The surface this binder covers belongs to a cupin domain-containing protein from a Chloroflexota bacterium, and it is mixed in character: a strand edge offering backbone hydrogen bonds, a greasy patch near the end of the chain, and a loop rich in positive charge. The binder is a nanobody, a single antibody domain that reaches its target mainly through three loops, CDR1, CDR2 and CDR3. Every structure and every outcome described here is computed by a prediction model, not measured in a laboratory.

Target sequence: MTGSNERLETSAWINPRQIAAAANVNGAVWSLTSSDLNMNVVVISADTPIQRHLNREVDVVVIAVAGEGIVLVDEDEYRLNPQEVLVIPVGAWRSVRPAGTSFSYMTIHRRRAGLWPTRKQ
Starting binder sequence: QVQLQESGGGLVQPGGSLRLSCAASGSTFSNSFVGWYRQVPGKERELVATINSGGVTDFADSARGRFTISRGNAKNTVYLQMNNLKPEDTAVYYCWSVLNPESDGGTWGQGTQVTVSS

A model of the two together, with the target as the first chain:
């Protein structure tokens, strides 16, 4: 595994659908952090939606993996099916919930200081 | 709304060990992305270790090989085991938790002091 401030030393090769299907908990069930990237595979159920929140640092790529998800971005609603991609711009309010019983997706963005804070000076 | 309480800090000699605990109340902690941060006065908080809901861990270089992080989901608690402590590990240690790590939000605990001194 890579450290928070280091470049990747080896390739990472994953199947997000397989990871999500094997999970026995919700939340970010797989994560990768490097000097350039943050990635997560996230599993949610109707009981554990992602509440309305912001990201003031980065645009976020959302890739639907399994199930159907409803993503709110500010006042707009997007219904995502597997293989569909939504890019959420920095500064937008967002929330995520399953349309059915569960939804899994992957997030990808450049390294954010908020999770791995560094001095901006 | 979740609240976090750190415990387990104290004074220890170089080479010693401490185990920090981060206990959550108010919501299910097993689904959370949890991080331990530390802060030396006059400096910004720095990440020490993280654990996601799936048990995947990551460490700052300064902690790798000496610290471990684990979850006790039945006790709604995350642990940081710190071994072979050095004076430069002296800091206030904070727990941070969020459901979705891409969020700006999340909850911080109030911190626990760790002092490594001979």
């Amino acid at each position: 595994m890579t450290g928070s401030n280091e470049r990747l030393e080896t390739s990472a090769w994953i199947n997000p659908r397989q990871i999500a299907a094997a999970a026995n908990v919700n939340g970010a069930v797989w994560s990768l952090t490097s000097s350039d990237l943050n990635m997560n595979v996230v599993v949610i159920s109707a009981d554990t939606p992602i509440q309305r929140h912001l990201n003031r640092e980065v645009d976020v790529v959302v890739i639907a993996v399994a199930g159907e998800g409803i993503v709110l971005v500010d006042e707009d609603e997007y219904r995502l099916n597997p293989q569909e991609v939504l890019v959420i711009p920095v500064g937008a309010w967002r929330s995520v919930r399953p349309a059915g019983t569960s939804f899994s997706y992957m997030t990808i963005h450049r390294r954010r200081a908020g999770l791995w804070p560094t001095r901006k000076q | 709304q979740v609240q976090l309480q750190e415990s387990g800090g104290g004074l220890v000699q170089p080479g010693g060990s401490l185990r920090l605990s981060c206990a959550a109340s108010g919501s299910t902690f097993s689904n959370s992305f949890v991080g331990w941060y530390r802060q030396v006065p006059g400096k910004e908080r720095e990440l020490v270790a993280t654990i996601n809901s799936g048990g995947v861990t990551d460490f700052a270089d300064s902690a790798r090989g000496r610290f471990t992080i684990s979850r006790g989901n039945a006790k709604n608690t995350v642990y940081l085991q710190m071994n072979n402590l050095k004076p430069e590990d002296t800091a206030v240690y904070y727990c941070w938790s969020v459901l979705n790590p891409e969020s700006d939000g999340g909850t911080w605990g109030q911190g626990t002091q760790v002092t490594v001194s001979s």

Residues are numbered straight along each chain, not by an antibody numbering scheme. In the starting model, CDR2 lies along the target's N26, A28 and S31, with the side chain of the binder's N52 hydrogen-bonded to S31 and to the backbone of A28. F33, Y37, L47 and W96 of the binder cover the target's L115 and W116. CDR3 runs past I50 and H53 to N55 and R56, where its acids meet the target's arginines. Each trial below changes the best design so far, called the parent.

The first trial makes two swaps: D to G at position 58 in CDR2, and S to H at position 103 in CDR3. D58 only grazes the target's T2, G3, S4 and T33, while S103 packs against H53 and hydrogen-bonds to R112 through its backbone. The variant comes out far behind in the prediction. The model settles on no placement it trusts, so there are no new contacts to read. Histidine's bulk may crowd H53, but the two swaps are not separated.

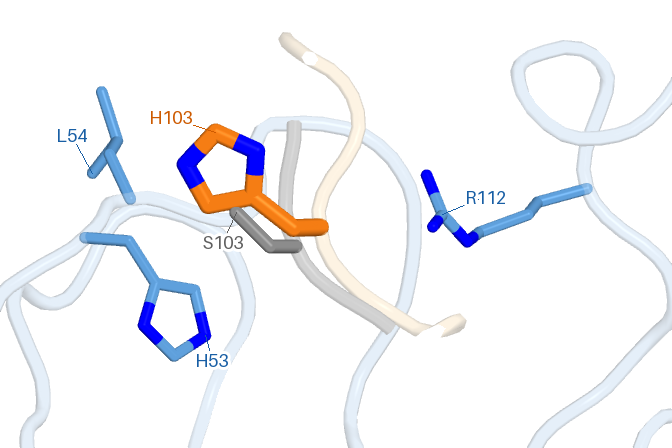
Swap S to H at position 103, with the old side chain in gray, the new one in orange and the target's H53, L54 and R112 in blue. In every panel, a dashed line is a polar contact in that particular model; some don't hold up in repeat predictions, and the text doesn't count them.

Trial 2 pairs N to Q at position 31 in CDR1 with S to W at position 53 in CDR2. N31 packs on the target's N26 and bonds to its backbone. The side chain of S53 bonds to the backbones of N26 and A28, and its own backbone pairs with that of A28. In the prediction this variant, too, comes out far behind, without a reliable pose. Tryptophan is probably too large for the place of a serine held so close to the target.

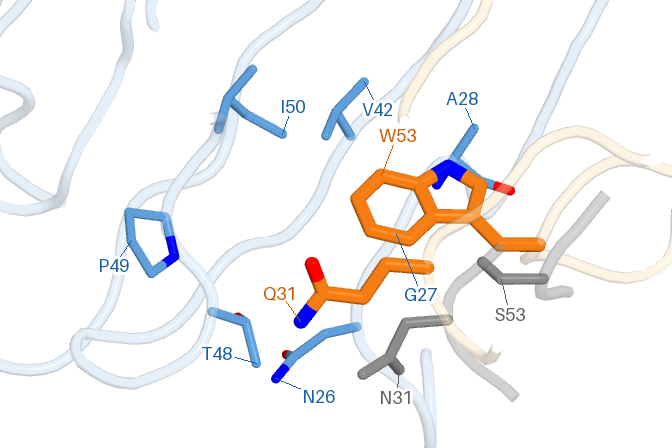
Swaps S to W at position 53 and N to Q at position 31, with the target's N26, G27, A28 and T48 among the residues drawn.

Trial 3 is a single swap, G to R at position 54 in CDR2, where the glycine lightly touches the target's V25, A28 and V29. Far behind is where it comes out in the prediction, and again no pose can be trusted. With nothing else changed, the drop belongs to this swap. A long, charged side chain is likely a poor match for such small, greasy neighbors.

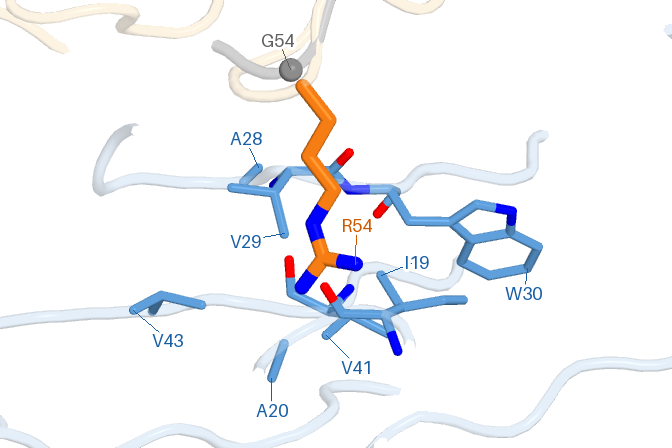
Swap G to R at position 54, laid onto the earlier design's pose, with the target's A28, V29 and W30 among the residues drawn.

Trial 4 makes three swaps: N to G at position 31, S to D at position 53 and F to G at position 59. N31 and S53 hold the contacts already described, and F59, in CDR2, brushes the target's G3 and S4. The triple variant comes out far behind in the prediction, its pose unresolved. Glycine at 31 removes a side chain that bonds to N26, a plausible part of the loss, though no swap can be singled out.

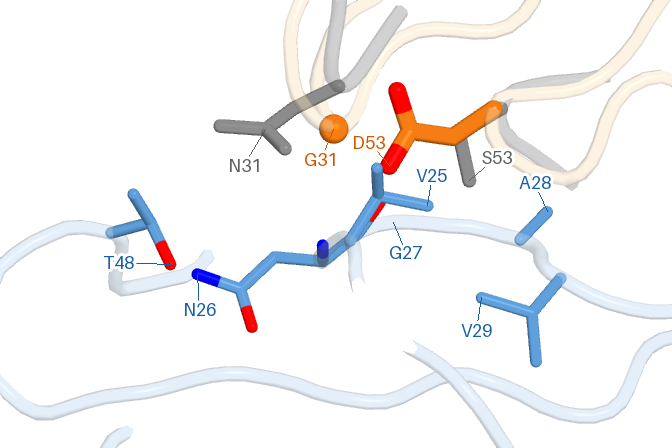
Swaps S to D at position 53 and N to G at position 31, laid onto the earlier design's pose, with the target's N26, G27 and A28 among the residues drawn.

Trial 5 changes N to R at position 52, G to V at position 54 and D to G at position 104. N52 makes the bonds to A28 and S31, and G54 sits lightly by A28. D104, in CDR3, pairs backbone to backbone with the target's L54, bonds to the backbone of R56, and forms salt bridges with R56 and R112. The prediction puts the variant far behind, with no dependable pose. Glycine cannot supply the negative charge those arginines meet, which may contribute, but three swaps came together.

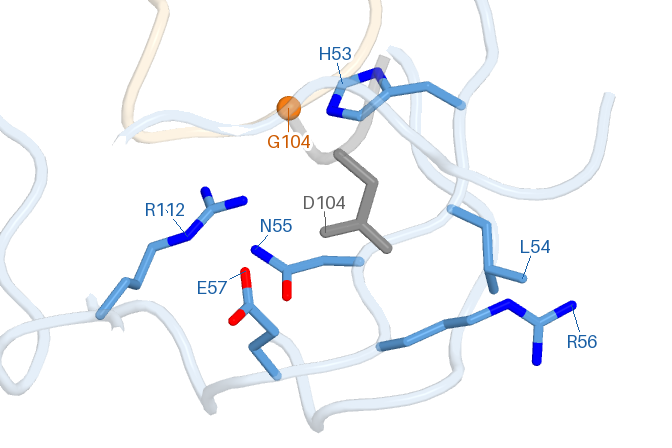
Swap D to G at position 104, with the target's L54, N55, R56 and R112 among the residues drawn.

Trial 6 swaps only P to T at position 101 in CDR3. P101 packs on the target's A28, and its backbone bonds to R112. This one swap is enough to bring the design out far behind in the prediction, and the model offers no confident placement. Threonine is more polar and lacks proline's rigid ring, so the loop may hold its shape less well.

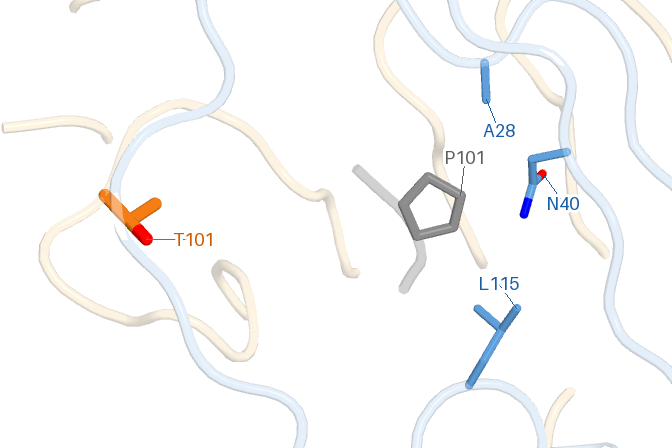
Swap P to T at position 101, laid onto the earlier design's pose, with the target's A28, N40 and L115 drawn.

Trial 7 combines S to L at position 53 with L to Y at position 99 in CDR3. S53 is the CDR2 serine bonded to N26 and A28, and L99 packs on the target's I50. The pair comes out far behind in the prediction, leaving no pose to interpret. Leucine at 53 is bulkier and cannot make serine's side-chain bonds, a possible cause, but the tyrosine may share the blame.

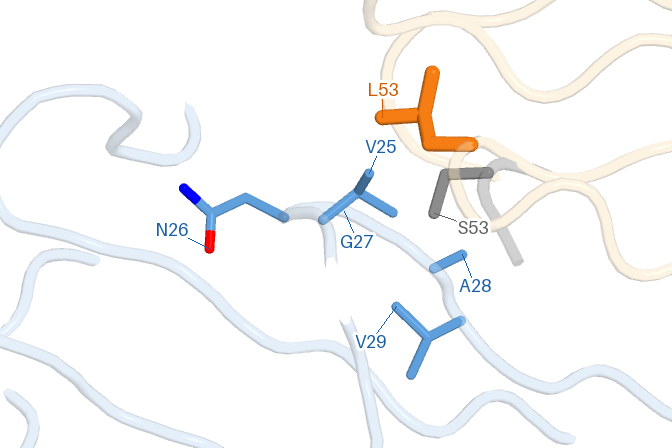
Swap S to L at position 53, with the target's N26, G27 and A28 among the residues drawn.

Trial 8 tests position 53 alone, with S to P. The serine's bonds to N26 and A28 are again what is at stake. The variant comes out far behind in the prediction and yields no trustworthy pose. Proline restricts the backbone, which probably disturbs the pairing with A28.

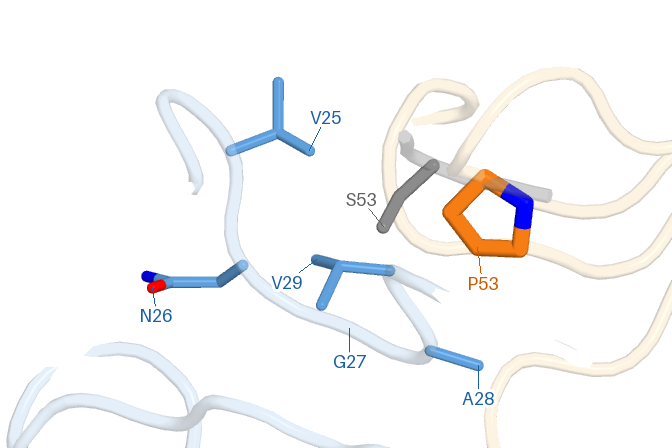
Swap S to P at position 53, with the target's N26, G27 and A28 among the residues drawn.

Trial 9 brings F to I at position 33 in CDR1, S to A at position 53, and E to D at position 102 in CDR3. F33 packs on the target's L115. E102 bonds to H53, forms a salt bridge with R94, and reaches N55 and R112 through its backbone. This variant comes out behind in the prediction, though not as far as those before it, and it has a readable pose. I33 has no lasting contact with the target, A53 keeps the backbone pairing with A28 and packs on G27, and D102 keeps H53 and R94 but loses R112. Isoleucine lacks the flat ring of phenylalanine, which may explain the lost contact with L115; the ranking itself cannot be pinned on one swap.

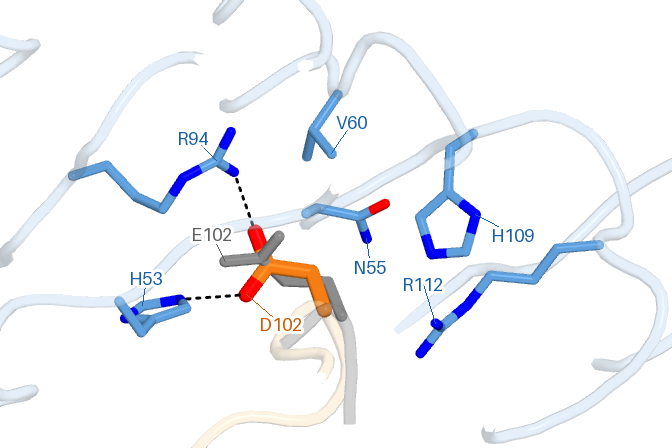
Swap E to D at position 102, with the target's H53, N55, R94 and R112 among the residues drawn.

Trial 10 is S to D at position 103 alone. S103 packs on H53, with its backbone bonded to R112. Despite the small change in size, the design comes out far behind in the prediction, with no pose worth reading. The contacts do not explain this: a negative charge near R112 might have been expected to help.

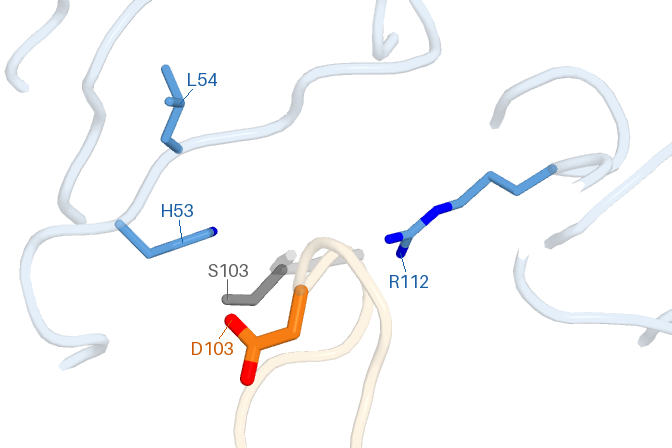
Swap S to D at position 103, with the target's H53, L54 and R112 drawn.

Trial 11 makes T to S at position 50, E to S at position 102 and S to E at position 103. T50, in CDR2, has no steady contact with the target, while E102 and S103 hold the CDR3 contacts described above. Together the swaps come out far behind in the prediction, again with no settled pose. Serine at 102 gives up the charge that faces R94, one possible factor among three changes.

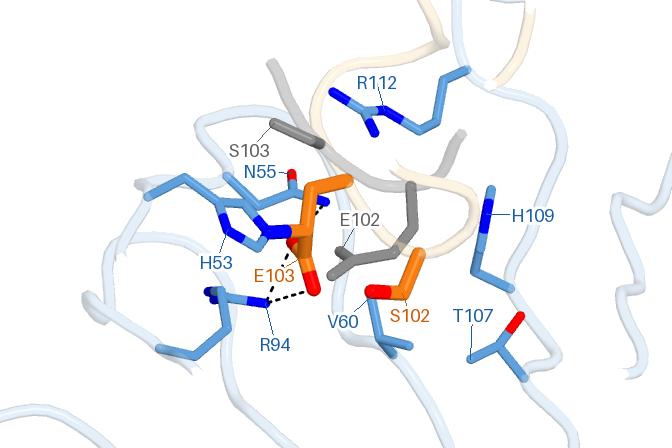
Swaps E to S at position 102 and S to E at position 103, with the target's H53, N55, R94 and R112 among the residues drawn.

Trial 12 joins S to A at position 53 with D to Y at position 58. S53 bonds to N26 and A28, and D58 only skims T2, G3, S4 and T33. The variant comes out ahead in the prediction, so both swaps carry forward into a new parent. A53 loses the side-chain bonds but keeps the backbone pairing with A28 and packs on G27; Y58 packs on the target's E6 and T33. Tyrosine's larger, aromatic surface may well help, but the trial does not divide the credit. The gain comes even though D104 loses its salt bridge with R112.

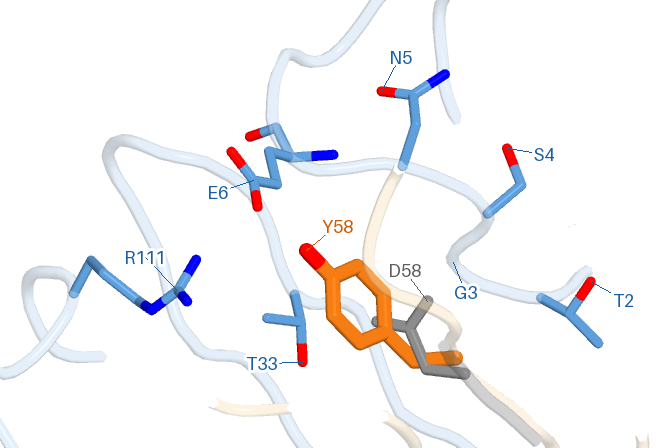
Swap D to Y at position 58, with the target's S4, E6 and T33 among the residues drawn.

Trial 13 changes V to D at position 56 in CDR2. The valine lightly touches the target's V29, W30 and S31. Alone, this swap comes out ahead in the prediction, and D56 joins the parent. Its side chain now bonds to the backbone of S31, something valine's greasy side chain cannot do, and that is the likely reason.

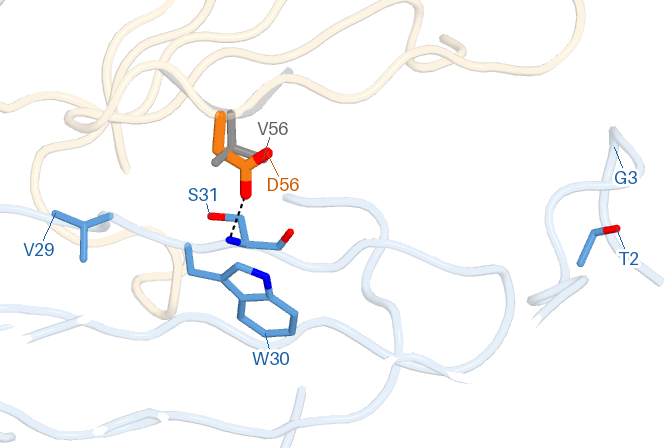
Swap V to D at position 56, with the target's V29, W30 and S31 among the residues drawn.

Trial 14 swaps N to H at position 100 and P to M at position 101, neighbors in CDR3. In the parent, N100 packs on I50 and bonds to H53, while P101 packs on A28 and N40 and bonds to R112 through its backbone. The variant comes out behind in the prediction, and the parent stands. H100 keeps its neighbors, but M101 retains only the backbone bond, and E102 loses H53 and R94. Flexible methionine may fill proline's place less well, though the two swaps are not separated.

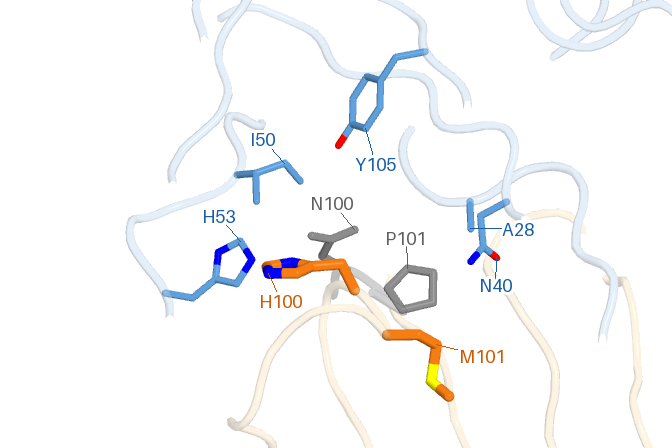
Swaps P to M at position 101 and N to H at position 100, with the target's A28, N40, I50 and H53 among the residues drawn.

Trial 15 pairs D to E at position 56 with S to M at position 103. D56 bonds to the backbone of S31, and S103 touches H53 and R112. Behind the parent is where the pair comes out in the prediction. E56 keeps its bond and adds packing on W30, while M103 still packs on H53 but loses the backbone bond to R112. The larger methionine may be what disturbs that bond, yet D104 regains R112, so the contacts give no clear verdict.

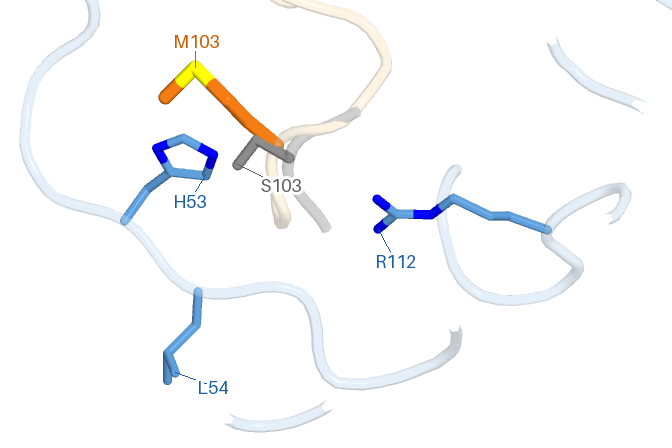
Swap S to M at position 103, with the target's H53, L54 and R112 drawn.

Trial 16 makes three swaps: N to M at position 31, W to M at position 96 in CDR3, and N to P at position 100. N31 now bonds only to the backbone of N26, W96 has no steady contact in this parent, and N100 packs on I50 and bonds to H53. The triple variant comes out ahead in the prediction, and all three swaps carry forward. M31 packs on N26, G27 and T48, M96 on L115, and P100 on I50 and H53. More greasy surface in contact is a reasonable explanation, but the three share the credit. It also outweighs a cost, since E102 loses its side-chain contacts with H53 and R94.

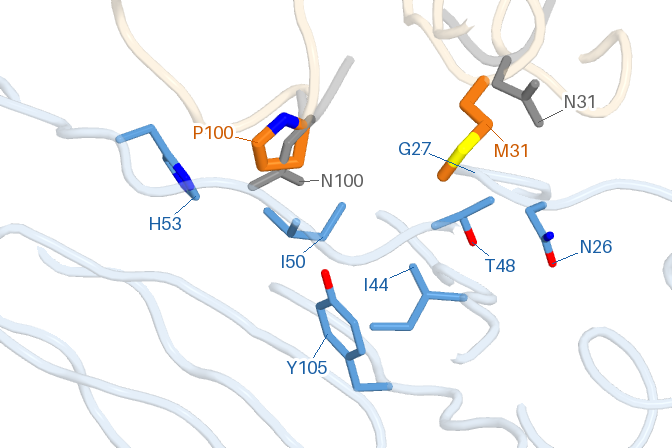
Swaps N to M at position 31 and N to P at position 100, with the target's N26, G27, T48, I50 and H53 among the residues drawn.

Trial 17 puts F at two CDR3 positions, in place of P101 and of D104. P101 packs on A28 and N40, and D104 holds L54, N55 and R56, including a salt bridge with R56. The double swap comes out far behind in the prediction. F101 turns to I50, H53 and Y105 of the target, while F104 packs on N55, E57 and R112. Phenylalanine has no charge to offer R56, a likely part of the loss.

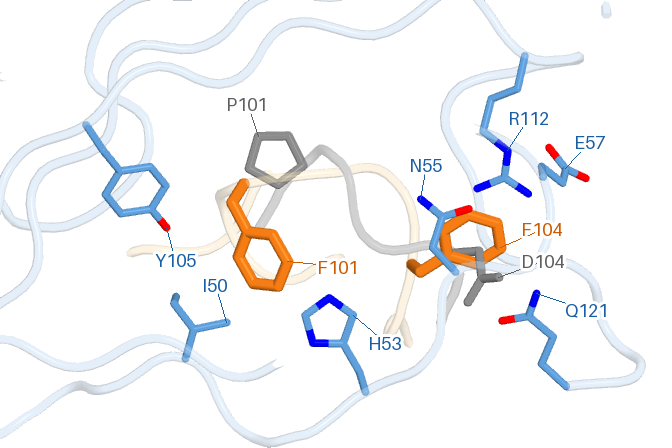
Swaps P to F at position 101 and D to F at position 104, with the old binder laid onto the new pose and the target's I50, H53, N55 and R112 among the residues drawn.

Trial 18 combines F to R at position 33, D to N at position 56 and D to G at position 104. F33 packs on the target's W116 in this parent, D56 bonds to S31, and D104 anchors the loop at L54 and R56. The variant comes out far behind in the prediction, and the whole binder shifts. R33 packs on L115, N56 keeps the bond to S31, and G104 hardly meets the target. The lost charge at 104 may matter, as may the charge placed on a greasy patch at 33, but the trial cannot apportion them.

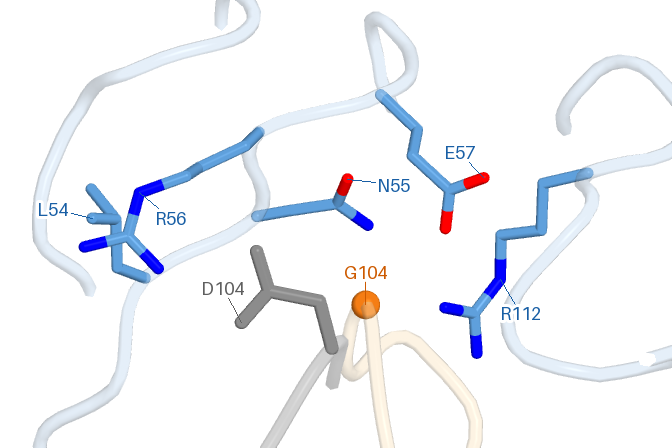
Swap D to G at position 104, with the target's L54, N55, R56 and R112 among the residues drawn.

The best design overall is therefore the one from trial 16, carrying S53A, D58Y, V56D, N31M, W96M and N100P. It comes out far ahead of the starting design in the prediction, and its modelled interface is confident.

Final binder sequence: QVQLQESGGGLVQPGGSLRLSCAASGSTFSMSFVGWYRQVPGKERELVATINAGGDTYFADSARGRFTISRGNAKNTVYLQMNNLKPEDTAVYYCMSVLPPESDGGTWGQGTQVTVSS

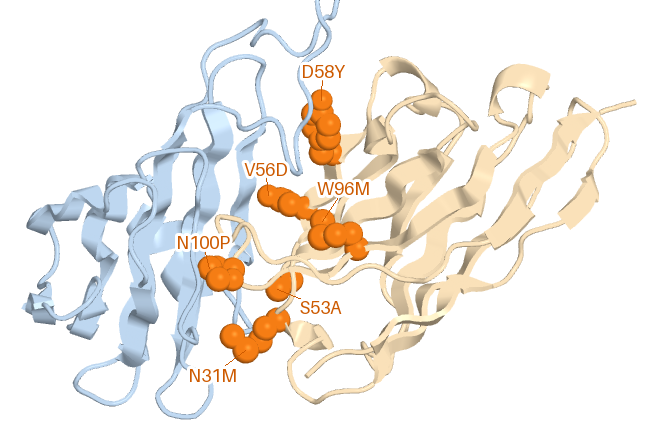
The whole final complex, with the target in pale blue, the binder in pale orange and the side chains that differ from the start as orange spheres.

What the predictions favor for this target begins with CDR2 lying close along A28. Position 53 wants a small residue that preserves the backbone pairing: alanine is in the best design, proline alone is heavily penalized, and tryptophan, leucine and aspartate fall far behind in company with other swaps. Position 54 wants glycine, since arginine alone costs a great deal. Position 56 wants a polar side chain that reaches the backbone of S31; aspartate is the one swap shown to help by itself. N52 bonds to the same strand and is best kept, though its only replacement was tried alongside others.

The greasy patch at L115 and W116 favors greasy or aromatic side chains from positions 33, 37, 47, 96 and 98, with Y58 adding to the cover on W116. Methionine at 31 and 96 and proline at 100 fit this site as a set, but their separate worth is unknown.

In CDR3, proline at 101 and serine at 103 look hard to replace: threonine at 101 and aspartate at 103 each fall far behind alone. Position 104 favors aspartate, whose charge meets R56, although glycine and phenylalanine there were tried only with other swaps. Glutamate at 102 remains in the best design, but its contacts with H53 and R94 seem dispensable. Above all, the predictions advise against bulk at 53 and 54, and against giving up the acid at 104.